# Fitting an antibody to a codling moth glycosyltransferase

Flat aromatic side chains and charged groups sit close together on this site, which poses a chemical problem: a binder must cover the rings without stripping water from charges it cannot pair. The target is beta-1,4-N-acetylgalactosaminyltransferase bre-4-like isoform X1 from Cydia pomonella, possibly just one domain of it, and the binder is an antibody Fv.

Target sequence: MKQHMEYGIFIIEQAGTHPFNRGQLMNVGFLESQKMGSWECFIFHDVDLLPLDRRNLYQCGEQPRHLAAAVDTWDFKLPYDNLFGGVTAITLKQFKKVNGFSNRYWGWGGEDDDMFRRLWMMGYRITRYNMSVARYAMLRHSEAVPNPKRIHHLTRTKKKFKEDGLSSLKHVVIKRNLHQLYKHIIVNLKWEVDNIELLYLANMLFGDKL

Starting design: VH: QVQLQQSGPELVRPGASVKMSCKASGYTFIGSYMHWVKQRPGQALEWIGMIAVRKDAETLNQKFRGKATLNVDKSSNTAYMQLSSLTSEDSAVYYCARLFQGNFYWGQGTTLTVSS VL: DIQMTQSPASLSASVGETVTITCRASENIMNYLTWYQQKQGKSPQLLVYNANKLGEGVPSRFSGSGSGTQFSLKINSLQPEDFGGYFCQHQFGLISTFGGGTKLEVK

All structures and binding effects here, however plausible, are predictions rather than measurements. Numbering runs sequentially along each chain. Binder residues are marked VH or VL, and the rest belong to the target. Each variant is made from, and compared with, the working design, meaning the best one so far.

## The VL loops and the target's F116–W120 helix

What happens with VH G102→A / VL Y32→R? The pair is predicted to impair binding severely. In the starting design, VH G102 in CDR-H3 makes a backbone hydrogen bond with target P79, and VL Y32 in CDR-L1 rests against D81, N82 and F116. The variant has no reliable pose. Alanine may restrict the loop's backbone, or arginine may replace the ring poorly despite the nearby aspartate, but the effects cannot be separated.

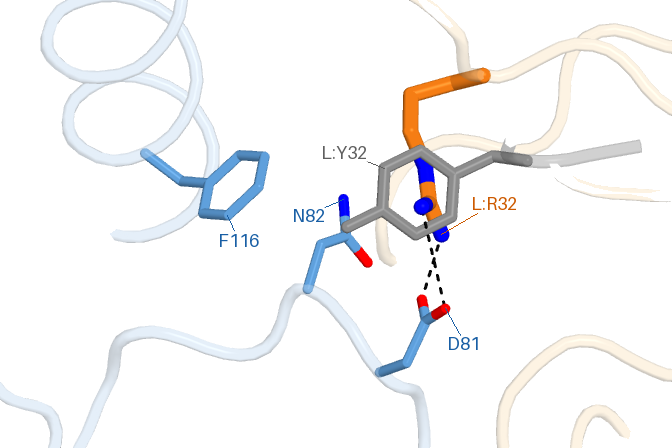
VL Y32→R beside target D81, N82 and F116, with the old side chain gray, the new one orange and target residues blue. Each close-up shows one of several predicted models, with close polar atoms joined by dashes; the discussion ignores those that don't recur across predictions.

How does VL M30→L fare? The modelled interaction gets much weaker. The CDR-L1 methionine lies against target W120, and with leucine the complex cannot be placed with confidence. Both side chains are hydrophobic, so shape is the likelier issue: a flexible, unbranched chain may follow the indole surface better than a shorter, branched one.

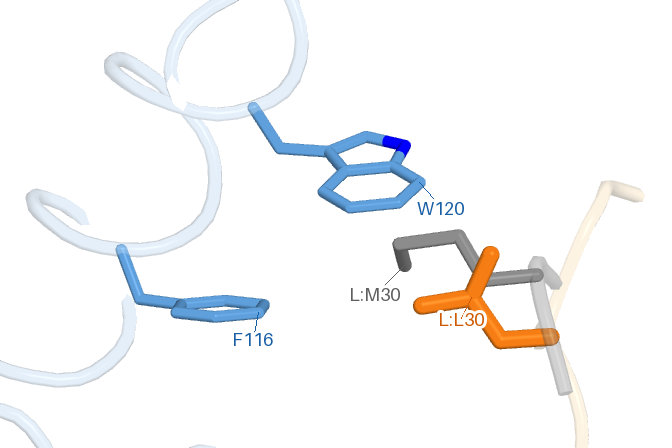
VL M30→L with target F116 and W120.

What about VL Y32→F / VL F92→M? Predicted binding is essentially unchanged, and the working design stays. VL F32 still meets D81, N82 and F116, while VL M92 in CDR-L3 covers N82, F116 and R117 as phenylalanine did. VL N28 loses its contact with W120. In this combination, neither the hydroxyl at VL 32 nor the ring at VL 92 seems essential.

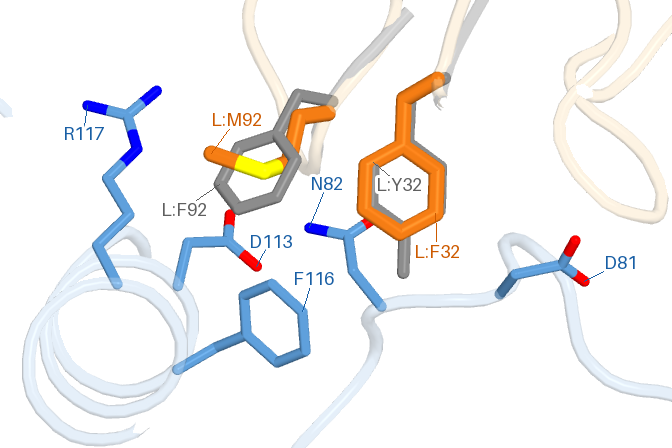
VL Y32→F and VL F92→M among target D81, N82, D113, F116 and R117.

## CDR-H1 and the target's T73–Y80 loop

What does VH Y33→H do? It is expected to hurt binding badly. Tyrosine sits against target P79 and W108, and the histidine variant yields no trustworthy pose. Proline and tryptophan both offer broad nonpolar surfaces, which a smaller, more polar ring probably covers less well.

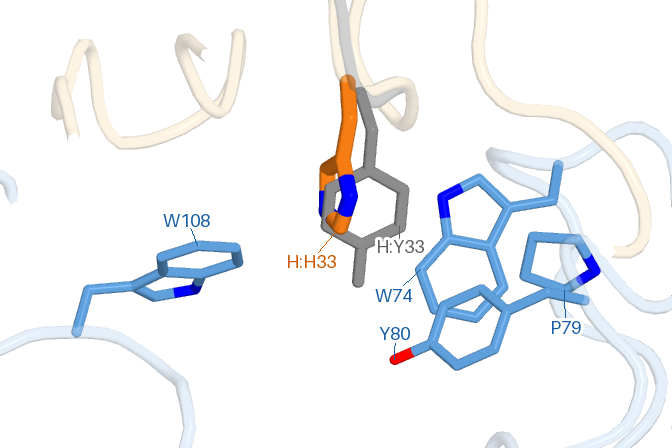
VH Y33→H near target W74, P79, Y80 and W108.

What follows from VH G31→Y / VH F100→L? This variant is predicted to bind far more weakly. VH G31 hydrogen-bonds to W74 through its backbone, and VH F100 in CDR-H3 lies along K77. The new arrangement is too uncertain to read. Tyrosine could crowd a close backbone approach, or leucine could cover less of the lysine's hydrocarbon chain, and either might be responsible.

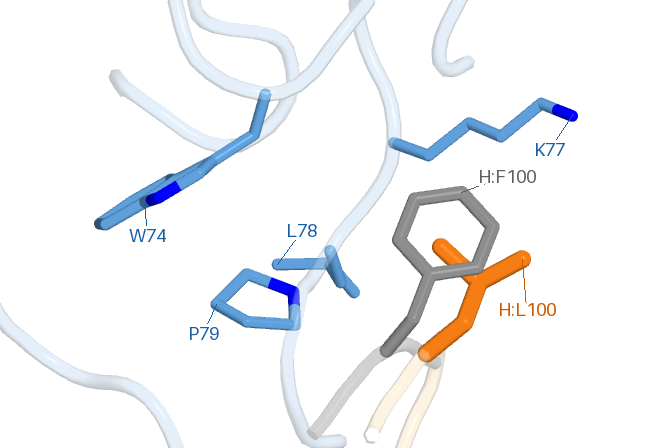
VH F100→L beside target W74, K77, L78 and P79.

How does VH T28→A compare? It is predicted to impair binding. Threonine touches T73 and hydrogen-bonds to D75, whereas alanine has less surface and no hydroxyl to offer a carboxylate. Losing that polar partner is a reasonable explanation, although the variant gives no dependable pose to confirm it.

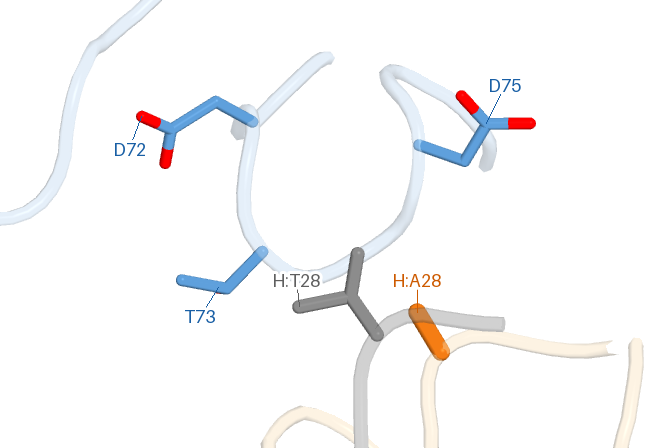
VH T28→A near target D72, T73 and D75.

## CDR-H2 and the surfaces around W108 and N82

What is the effect of VH D56→N / VH E58→T? The modelled interaction gets stronger, and this becomes the working design. In CDR-H2, VH D56 had a backbone hydrogen bond to R150, while VH N56 rests against E143 and hydrogen-bonds to it. VH 58 stays peripheral, brushing P146 instead of R150 and H152, and VL G93 loses its backbone bond to N82. An amide can donate a hydrogen bond to a glutamate that aspartate would repel, which may explain the gain, though neither edit is tested alone.

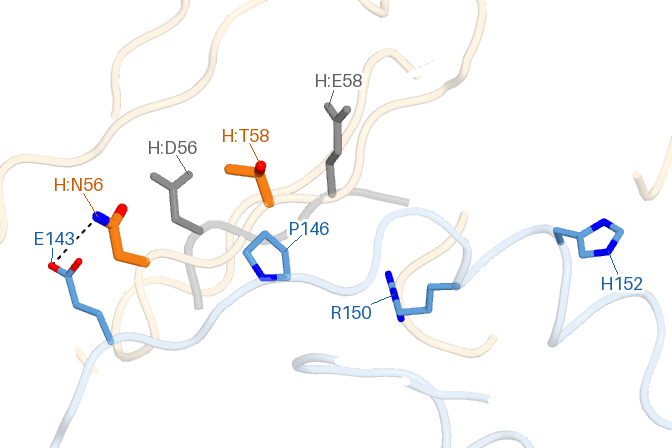
VH D56→N and VH E58→T with target E143, P146, R150 and H152.

Where does VH T58→E / VL Y32→S lead? The variant is predicted to bind much more weakly. The restored glutamate only grazes H153. VL Y32, which in the working design hydrogen-bonds to D81 and lies against D81, N82 and F116, gives way to a serine that scarcely reaches N82. The pose shifts, VH T28 loses a backbone bond to D75, and VL F92 leaves N82. Serine may be too small to fill the space, but the returning charge could also contribute.

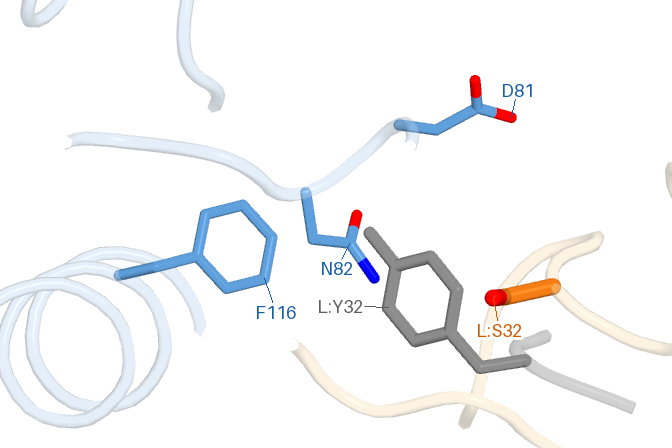
VL Y32→S beside target D81, N82 and F116.

What comes of VH Y27→F / VL L94→A? A large loss of binding is predicted, with no clear pose. VH Y27 makes only glancing contact with D75. VL L94 in CDR-L3 is more involved, nestling against Y80 and W108 and bonding to R150 through its backbone. Shortening it could leave those rings uncovered, making it the likelier cause, though an unproven one.

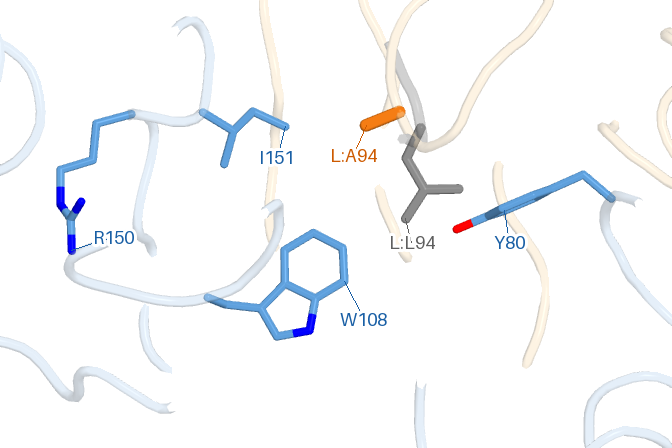
VL L94→A among target Y80, W108, R150 and I151.

How do VH T59→Y / VH L99→Y perform together? They are expected to hurt binding greatly. VH T59 hydrogen-bonds to R150 and touches both R150 and I151, while VH L99 in CDR-H3 leans on Y80. The variant cannot be positioned reliably. Either compact side chain may occupy a space that a rigid phenol ring fits poorly.

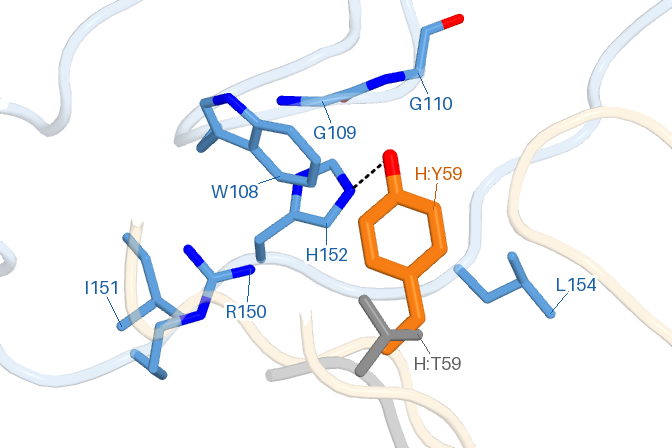
VH T59→Y near target W108, R150, I151, H152 and L154.

What about VL Y32→W / VL L94→Y? Again the modelled interaction gets far weaker. The edits enlarge both the residue against D81, N82 and F116 and the one against Y80 and W108. Crowding at either place is plausible, but without a credible pose it remains an inference.

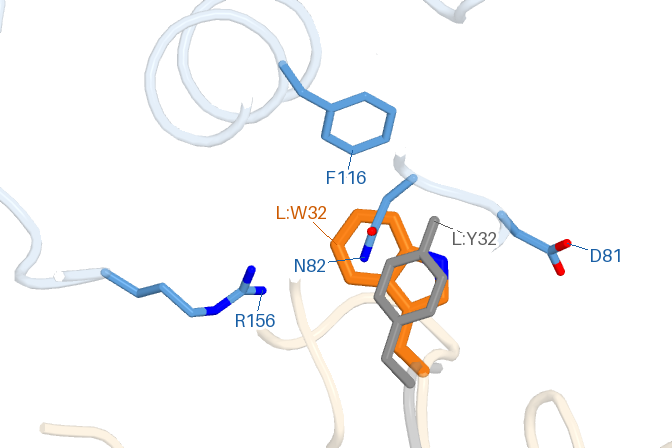
VL Y32→W with target D81, N82, F116 and R156.

What results from VH Y33→F / VH T58→A? The pair is predicted to impair binding sharply. In the working design, VH Y33 contacts W74, P79 and W108, and VH T58 just skims P146. Both edits remove a hydroxyl, and the variant's pose is uncertain. The old contacts do not explain so large a loss or show which edit causes it.

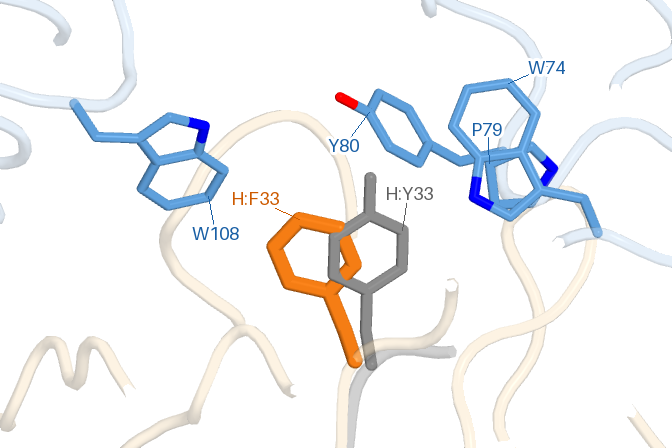
VH Y33→F near target W74, P79, Y80 and W108, with the variant laid onto the earlier design's pose.

## The D81 edge and the W74–M138 patch

What does VL Y32→L do alone? It is predicted to improve binding and is carried into the working design. Leucine keeps contact with D81 but gives up the hydrogen bond to it, along with the contacts to N82 and F116. Meanwhile, VL G93 regains its backbone bond to N82. A medium-sized nonpolar side chain may fill enough space while letting CDR-L3 settle, so a residue can touch less of the target and still suit the interface better.

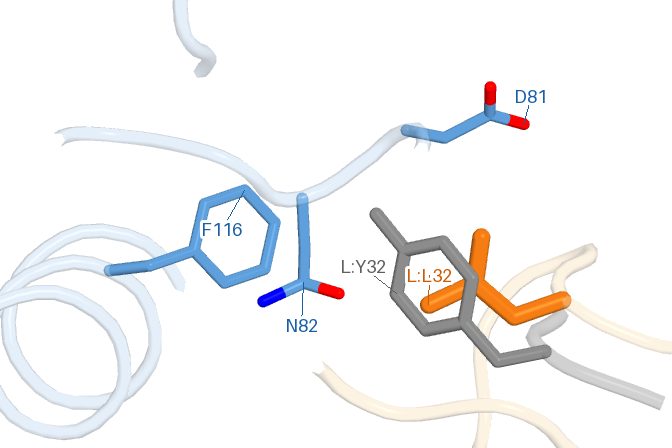
VL Y32→L beside target D81, N82 and F116.

How does VH R54→Y fare? The modelled interaction stays about as strong, so the edit is not kept here. The CDR-H2 arginine forms a salt bridge with D48 and lies against M138 and H141. Tyrosine retains the latter contacts but loses the salt bridge, suggesting that this charge pair adds little or that the ring's packing makes up for it.

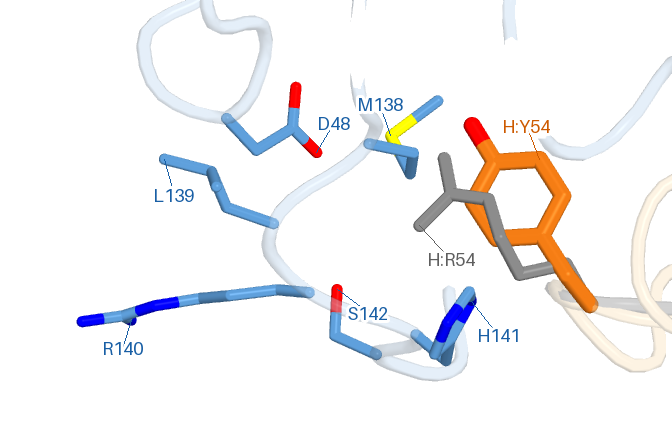
VH R54→Y with target D48, M138 and H141.

What happens with VH L99→E / VL N28→P? The variant is predicted to bind far more weakly, and its placement is unresolved. VH L99 had covered Y80, and VL N28 in CDR-L1 had touched W120. Glutamate brings a charge to an aromatic surface, while proline constrains the backbone and removes its NH. Either could account for the loss.

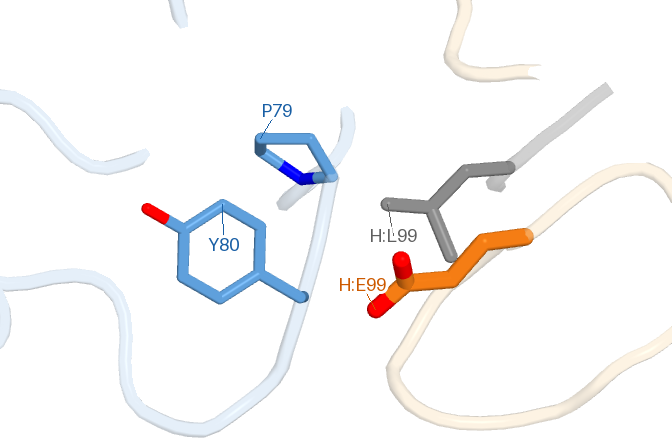
VH L99→E beside target P79 and Y80.

What is the result of VH Y33→F / VH R54→Y? Together they are predicted to improve binding, and both enter the working design. VH F33 touches W74 and P79, just as the tyrosine did. VH Y54 gives up arginine's contacts with D48 and H141, keeps M138, and now reaches T73, W74 and W108, while VH T28 loses contact with T73.

Since VH R54→Y alone changed little and VH Y33→F appeared in a much poorer variant, the benefit seems to depend on context. Removing the hydroxyl at VH 33 may let the ring at VH 54 settle against the tryptophans.

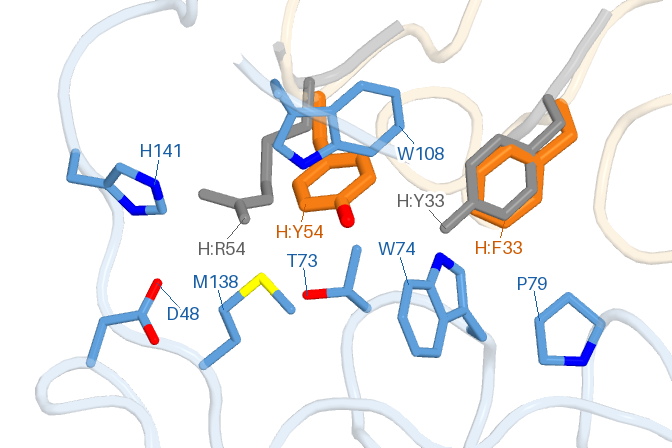
VH Y33→F and VH R54→Y among target D48, T73, W74, P79, W108, M138 and H141.

How does VH F33→H / VH T59→Q compare? It is expected to hurt binding severely, and no convincing pose emerges. VH F33 had covered W74 and P79, while VH T59 hydrogen-bonded to R150 and touched I151. The result agrees with the earlier loss from histidine alone at VH 33, although the longer glutamine may also fit poorly.

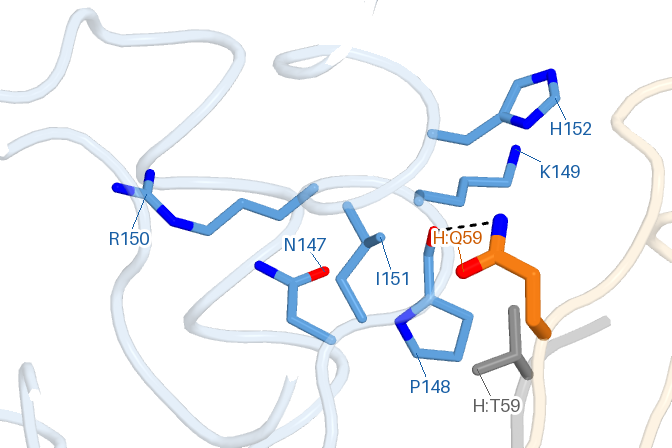
VH T59→Q near target P148, K149, R150, I151 and H152.

## What the target asks of a binder

The best design carries VH Y33→F / VH R54→Y / VH D56→N / VH E58→T / VL Y32→L. It is predicted to bind far more tightly than the start, and its interface is modelled with confidence.

Final design: VH: QVQLQQSGPELVRPGASVKMSCKASGYTFIGSFMHWVKQRPGQALEWIGMIAVYKNATTLNQKFRGKATLNVDKSSNTAYMQLSSLTSEDSAVYYCARLFQGNFYWGQGTTLTVSS VL: DIQMTQSPASLSASVGETVTITCRASENIMNLLTWYQQKQGKSPQLLVYNANKLGEGVPSRFSGSGSGTQFSLKINSLQPEDFGGYFCQHQFGLISTFGGGTKLEVK

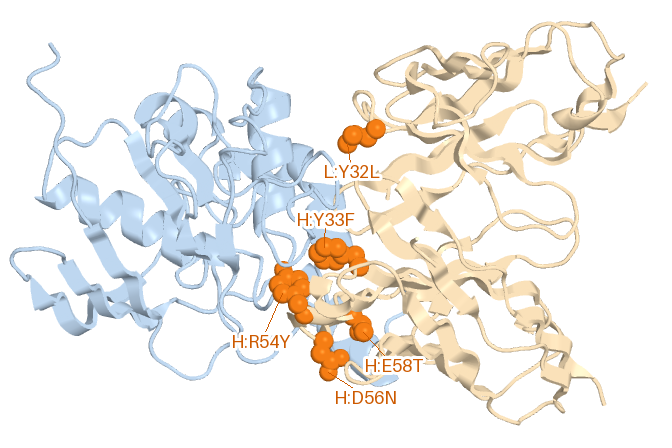
The whole final complex, with the target pale blue, the binder pale orange and side chains that differ from the start shown as orange spheres.

The predictions favor well-fitted cover for the target's rings. That means phenylalanine at VH 33 together with tyrosine at VH 54 over W74, P79, W108 and M138, and flexible methionine at VL 30 against F116 and W120. Leucine is favored at VL 32 beside D81. The leucines at VH 99 and VL 94 cover Y80, though their replacements were only tried in pairs. VL 92 carries phenylalanine against F116 and R117, and methionine was tolerated there in one combination.

Around these patches, the models favor small, neutral hydrogen-bonding side chains: VH T28 for D75, VH N56 for E143 and VH T59 for R150. Backbone bonds from VH G31, VH Q101, VH G102 and VL G93 engage the target's W74–N82 stretch, while VL E27 and VH R65 form salt bridges with R117 and D208.

The clearest edits to avoid, each predicted to weaken binding on its own, are histidine at VH 33, leucine at VL 30 and alanine at VH 28. Paired edits also counsel caution about enlarging VH G31, VH G102 or VH T59, resizing VL L94, putting bulk or charge at VH 99, and using serine, arginine or tryptophan at VL 32.